Designing a minibinder against a Streptomyces pyridoxamine 5'-phosphate oxidase

A proline, set in a loop rich in proline and alanine, gave this site on Streptomyces pyridoxamine 5'-phosphate oxidase its most distinctive surface. Several arginines and a lysine lay nearby. Every structure and binding outcome here came from computation, with no experiment behind it.

Target sequence: MSRATAELPAATRAFLTSPRTAAFTTLRPDGTPHVTPVRFSFDADTGLVRVTTRAGARKAWNVVAGGSAARVALCQADGFRWVTLEGRAAVTDDPARLAEAVRRYTNRYRAAPPAPPDLVVIEIAVDRVLSLNL

Starting binder, 66 residues: MNFEKMYKYLEEFLKKKGANPSFSDSILKEYKEALEKGDEERMLELFAAVAGFYGSEEMWDFARKQ

Modelled complex:
Amino acid sequence: MSRATAELPAATRAFLTSPRTAAFTTLRPDGTPHVTPVRFSFDADTGLVRVTTRAGARKAWNVVAGGSAARVALCQADGFRWVTLEGRAAVTDDPARLAEAVRRYTNRYRAAPPAPPDLVVIEIAVDRVLSLNL
Amino acid sequence: MNFEKMYKYLEEFLKKKGANPSFSDSILKEYKEALEKGDEERMLELFAAVAGFYGSEEMWDFARKQ
Repeated sequence: MSRATAELPAATRAFLTSPRTAAFTTLRPDGTPHVTPVRFSFDADTGLVRVTTRAGARKAWNVVAGGSAARVALCQADGFRWVTLEGRAAVTDDPARLAEAVRRYTNRYRAAPPAPPDLVVIEIAVDRVLSLNL
Repeated sequence: MNFEKMYKYLEEFLKKKGANPSFSDSILKEYKEALEKGDEERMLELFAAVAGFYGSEEMWDFARKQ
């Protein structure tokens, strides 16, 4: 369990369950940023963020290329409110972990995610939280 | 921005990508509901969710030309 997320205020936790996209930042091997909108889920009890994507997507490659040092950031903003979740990321295609990611996505967005044959999940162990008005 | 044009593009794009119906039907249904309500922020967020997942050159090219 991430200590950074274990004591988040109830309002912050509720904000992170809303069905919105967030800006997701990964680093290319040359250190330049790649930023795209993603749908995600956040488990405040474990401190884990999950982003489903294709194995060939730039964000997935960036995380794999970063290895154990792959740091990422995810920012959800709504007007004057925002939360940034930072942590270390890894990619997996493990069936049980994919199923969990799909379940959490479905709960958050009330719809199934895209399900191409090469679906993977980026799991982010959140270790730092920045916020405004939450 | 012409949100009806964006709906048609989104529909054609999801078909071209072979998106699973459980995802594509949900996106299009929610977009149409948002269109009827004039909820522009929701329509843009739904478009962003599709573009972010597929990351296709076509969607980036479209954005650059607007």

In the starting model, binder N20 hydrogen-bonded to the backbone of target P113 and A115, while binder F23 lay against target P113 and P114. From the binder's third helix, F53 packed among target T52, T53, R54, P114, P116 and L119, and E45 hydrogen-bonded to target T21. Each step made replacements in the best binder so far, called the parent.

1. N20H and F53W were checked in silico and looked like a large downgrade. No reliable pose emerged. In the parent, loop residue N20 had bonded to target backbone and F53 had sat among the target's prolines and strand residues. Both new side chains were bulkier and may have fitted poorly, though neither could be blamed alone.

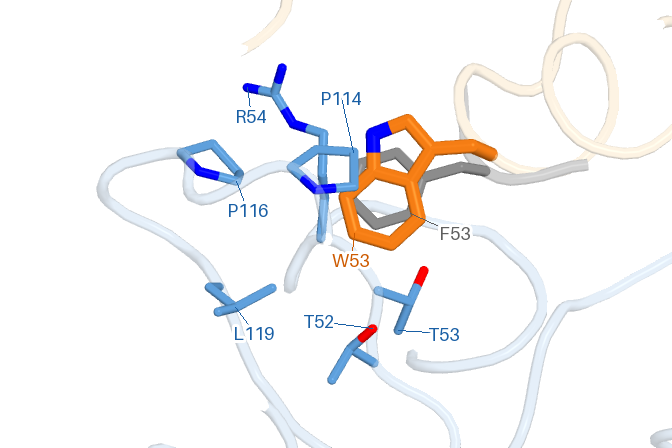
F53W, with the old side chain gray, the new one orange, and target residues including T53, R54 and P114 blue. In every panel, a dashed line is a polar contact in that particular model; the text counts only contacts that most of the models share.

2. G55E and E57D were scored, and the predicted verdict was a gain. In a binder loop, G55 had made no lasting contact. E55 packed against target H34, A57 and R58, hydrogen-bonded to the backbone of R58 and K59, and formed a salt bridge with K59. Position 57, in the binder's fourth helix, made no steady contact either way, so a carboxylate meeting a basic patch was the likelier cause. This variant became the parent.

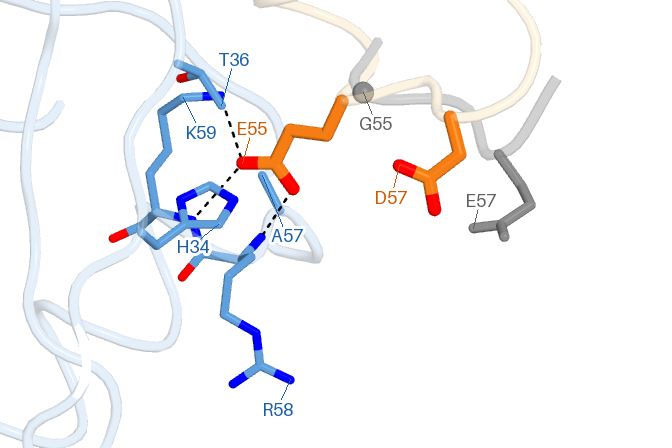
G55E and E57D beside target H34, A57, R58 and K59.

3. I27T, R42V and A49L were a predicted loss for binding. T27 gave up a marginal touch on target R39, V42 could not repeat arginine's hydrogen bond to the target P19 backbone, and L49 met target R39 just as alanine had. Binder F53 and E55 gained polar contacts with target R54, but F53 left target L119 and binder E45 lost its salt bridge to target R20. The exchange apparently did not pay.

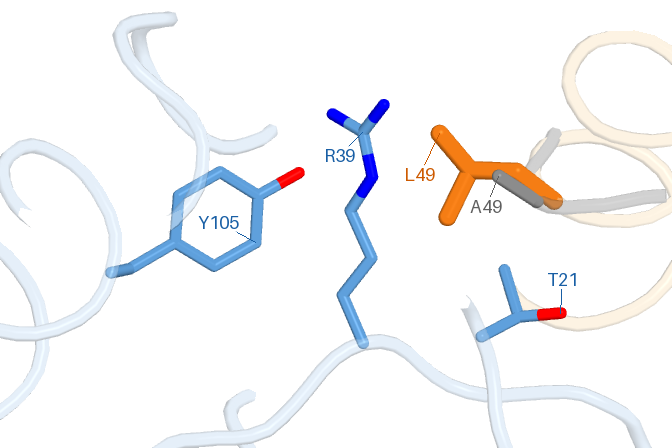
A49L near target T21, R39 and Y105.

4. Checked in silico, E30W with F53V looked like a large downgrade. The model could not place this binder with confidence. E30, in its second helix, had paired with target R39, a charge interaction unavailable to tryptophan. Valine was probably too short to span the surface that F53 had covered.

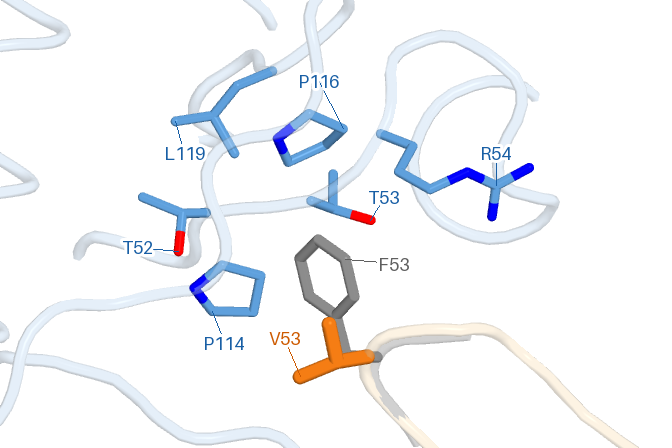
F53V, overlaid on the parent's pose, among target T53, R54, P114 and L119.

5. N20H, A49L and E55Q were scored as a large predicted loss. The pose was uncertain, leaving only the old contacts as a guide. Glutamine kept the shape of E55 but lacked the charge that had paired with target K59. The other replacements, facing the target's proline loop and R39, had both appeared in earlier losses, so charge was not the only suspect.

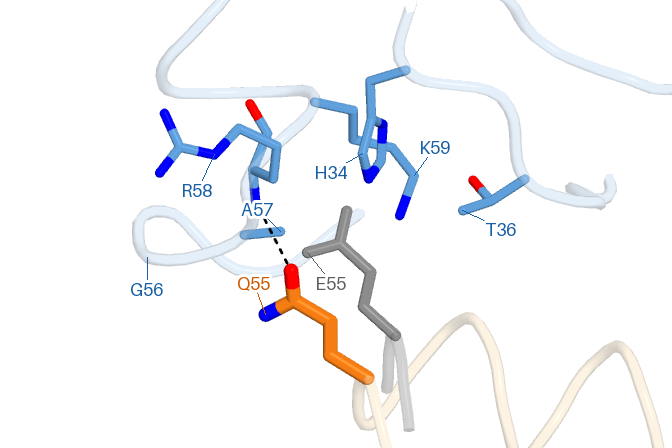
E55Q beside target H34, R58 and K59.

6. F23L, E41P and E55H were a large loss for predicted binding. No dependable complex was found. Leucine removed the ring lying on target P113 and P114, and histidine removed the acid facing target K59. E41 had only grazed target R20, but proline, having no backbone NH, may have disturbed the binder's third helix.

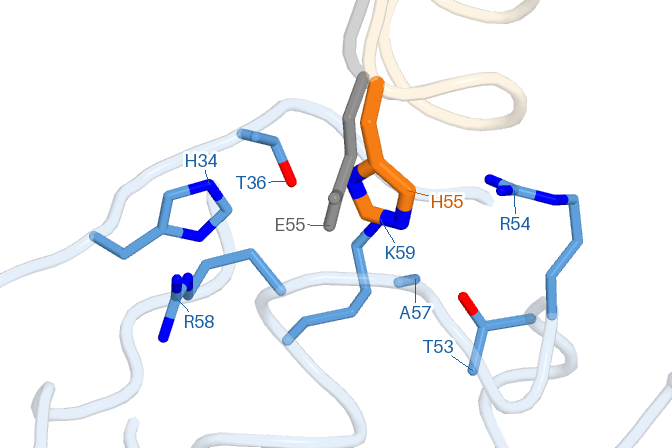
E55H, overlaid on the parent's pose, near target H34, R58 and K59.

7. F23M and Y54E, checked in silico, looked like a major downgrade. E54 formed a salt bridge with target R54, which tyrosine had only brushed. M23 packed on target P114 and P116 instead of P113 and P114, and binder S26, I27 and E30 picked up contacts along that loop. Binder N20, however, lost its hydrogen bonds and its packing on target P114. The new contacts seemed a poor substitute.

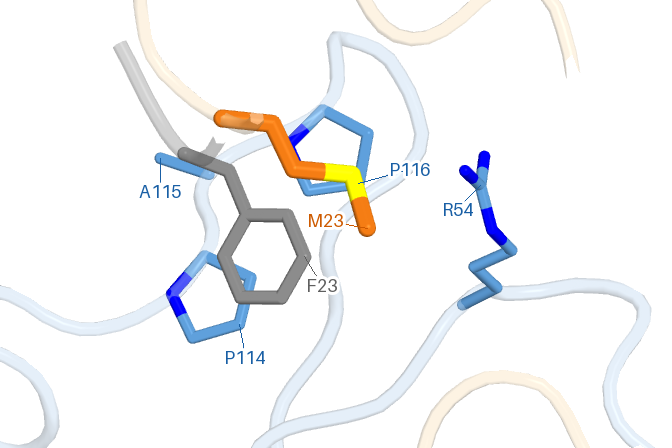
F23M beside target P114 and P116, with the old binder overlaid on the new pose.

8. F53L and E55A were scored, with a large loss as the computed verdict. There was no trustworthy pose. Leucine remained hydrophobic but lacked the flat face F53 had offered to the target's prolines, and alanine could not bond with target R58 and K59 as glutamate had. Either change could have contributed.

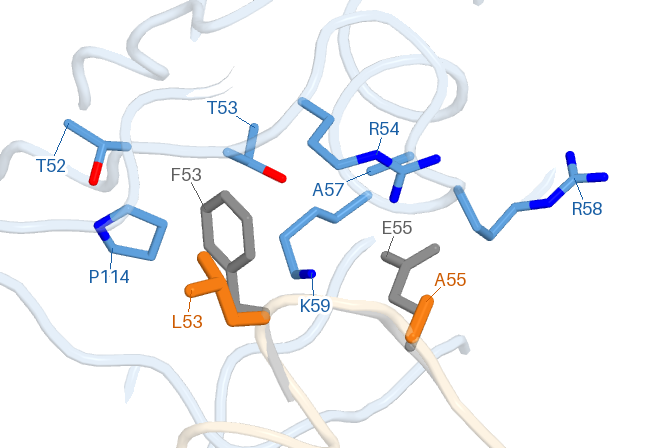
F53L and E55A, overlaid on the parent's pose, near target R54, K59 and P114.

9. R42M, E45D and E55A were a modelled loss for binding. M42 traded the hydrogen bond to target P19 for packing on target R20. The shorter D45 lost the salt bridge to target R20 but hydrogen-bonded to both the backbone and side chain of target T21. A55 kept none of glutamate's contacts, plausibly the main cost. Because this loss was milder than the previous one, F53L had probably added to the damage there.

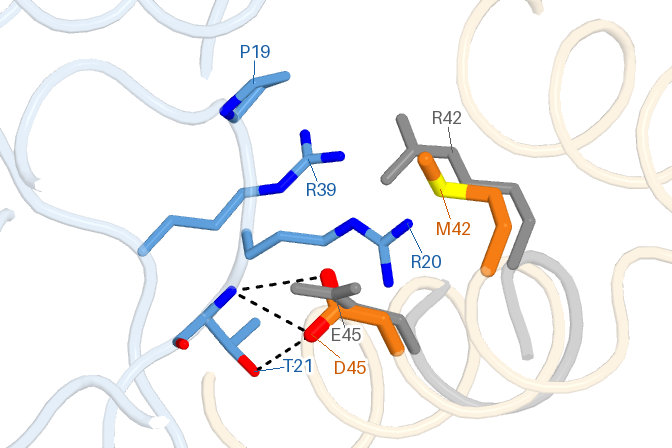
E45D and R42M beside target P19, R20, T21 and R39.

10. L14M and S22E were checked in silico and looked like a wash. Position 14, in the binder's first helix, had no steady target contact, and position 22 only skimmed target A112 with either side chain. Such peripheral positions seemed to tolerate these changes, and the parent was retained.

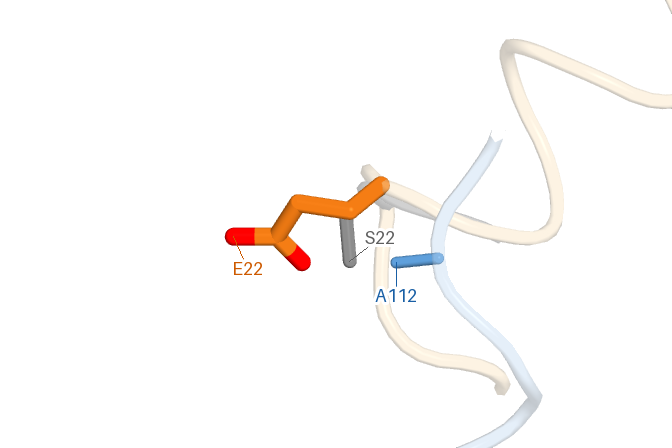
S22E next to target A112.

11. Scoring S22I, S26I and A49N gave a large predicted loss. I22 lost serine's faint touch on target A112, I26 packed more fully on target A111, and N49 still met target R39. Binder N20, though unchanged, again lost its hold on the proline loop. The branched isoleucines may have shifted how the second helix sat against it.

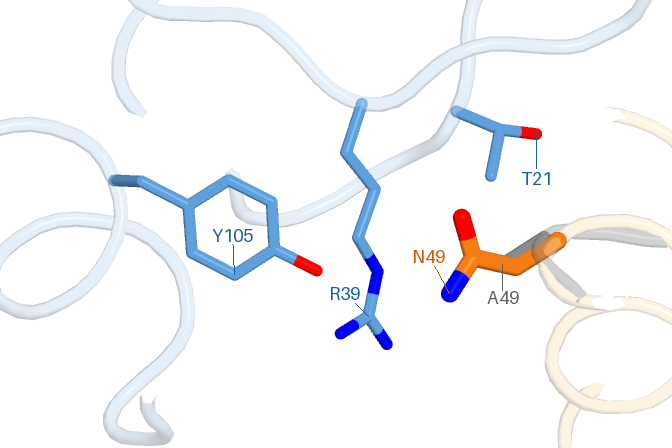
A49N near target T21, R39 and Y105.

12. S22A, E36K and E45D were a predicted gain for binding. A22 still grazed target A112, and position 36, in the second helix, had no steady contact before or after. D45 kept the packing on target R20 and T21 and the bond to the T21 backbone, and added one to the T21 side chain. It gave up the salt bridge to target R20, which binder E41 now made. These modest changes did not clearly explain the gain, and E45D had also been part of a loss. All three replacements passed into the new parent.

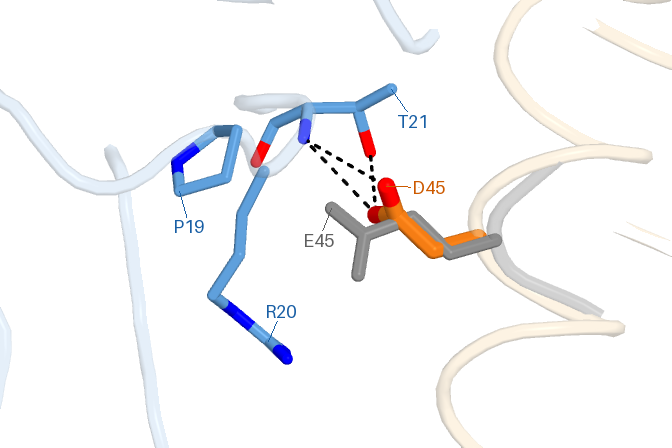
E45D beside target P19, R20 and T21.

13. Checked in silico, E41K, Y54Q and E55R looked like a steep downgrade. The binder found no convincing placement. Y54 had scarcely met target R54, but E41 and E55 had paired with target R20 and K59. Reversing both charges probably turned attraction into repulsion.

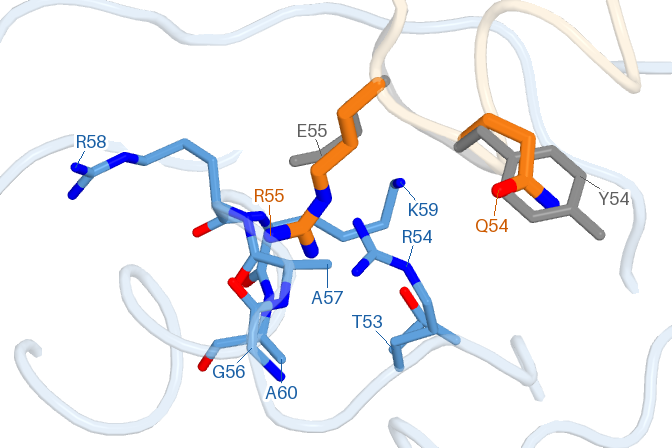
E55R and Y54Q, overlaid on the parent's pose, near target R54, R58 and K59.

14. A22V, A48F and F53I were scored, and the verdict was a large predicted loss. The pose was again unresolved. A22 had been marginal, but A48 had lain against target P37, where a ring may have lacked room. Isoleucine probably covered less of the surface between target T53 and P114 than F53 had.

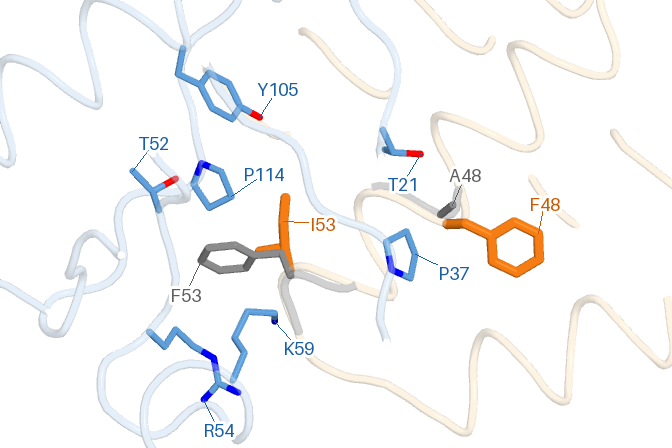
F53I and A48F, overlaid on the parent's pose, near target P37, R54 and P114.

15. Y54M and E55R were a large loss for modelled binding. No credible pose remained. Since tyrosine had touched target R54 only lightly, suspicion fell on placing arginine beside target R58 and K59, although Y54 might also have supported the binder's own fold.

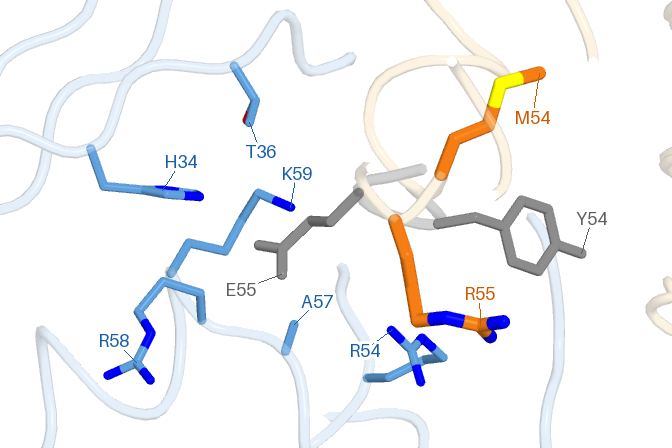
E55R and Y54M, overlaid on the parent's pose, near target R54, R58 and K59.

16. F23N, E41R and A48K were checked in silico and looked like a severe downgrade. N23 left target P113 and bonded to the A115 backbone, while binder N20 lost its contacts with that loop. R41 paired with target D78 but brought like charge against target R20, and K48 still met target P37. New contacts from binder S26, I27 and E30 apparently did not compensate.

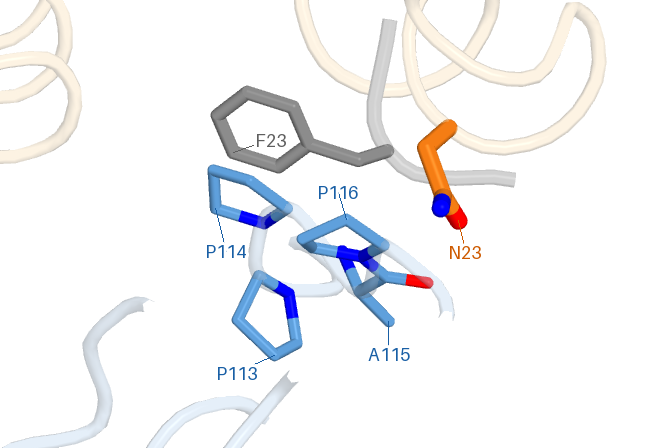
F23N beside target P113 to P116, with the old binder overlaid on the new pose.

17. F23I, A48F and F53Y were scored as a large predicted loss. I23 moved from target P113 toward P116, and F48 stayed on target P37. Y53 retained target T53, R54 and P114 but lost P116 and L119, perhaps because its hydroxyl suited that nonpolar corner poorly. Binder E30 and R42 gained contacts, yet N20 once more lost its grip on the proline loop.

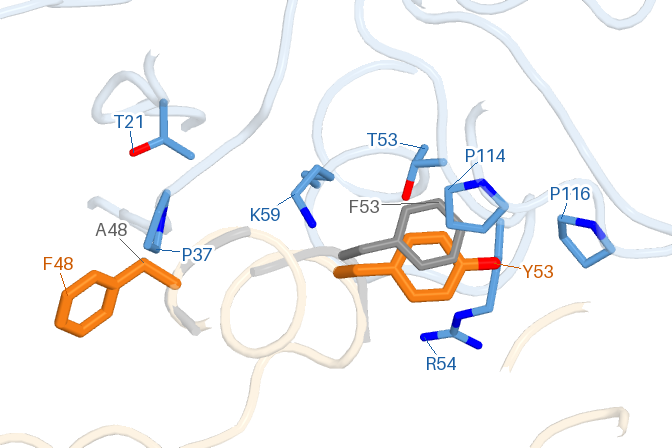
F53Y and A48F among target P37, T53, R54 and P114.

The best design came from step 12 and carried S22A, E36K, E45D, G55E and E57D. It was predicted to bind far better than the start, with a confidently modelled interface.

Final binder: MNFEKMYKYLEEFLKKKGANPAFSDSILKEYKEALKKGDEERMLDLFAAVAGFYESDEMWDFARKQ

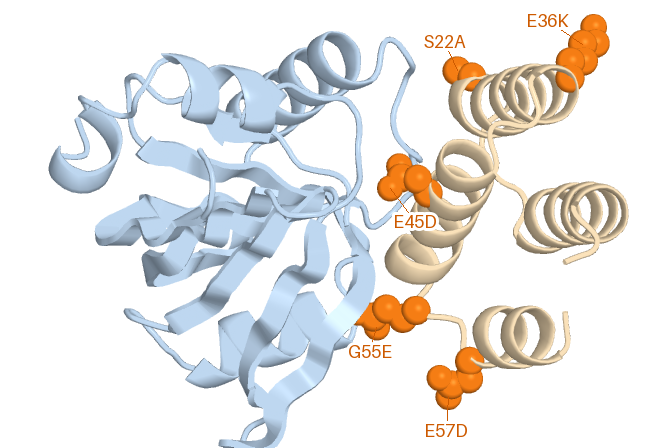
The final complex, with the target pale blue, the binder pale orange, and side chains that differ from the start as orange spheres.

No replacement was tested alone, so the lessons rested on recurring patterns. At the target's proline loop, the predictions favored binder N20 for backbone hydrogen bonds and phenylalanines at binder 23 and 53 for packing. Every variant that replaced any of these, or dislodged N20, fared far worse.

At the basic patches, the predictions favored acids: E55 against target R58 and K59, E41 against target R20, and D45 or its longer counterpart glutamate against target T21. Binder R42 supplied a hydrogen bond to the target P19 backbone. Small alanines at binder 48 and 49 suited target P37 and R39, with larger residues appearing only in losses. The changes to avoid were neutralizing or reversing binder 55, resizing the phenylalanines, and adding new contacts at the expense of N20.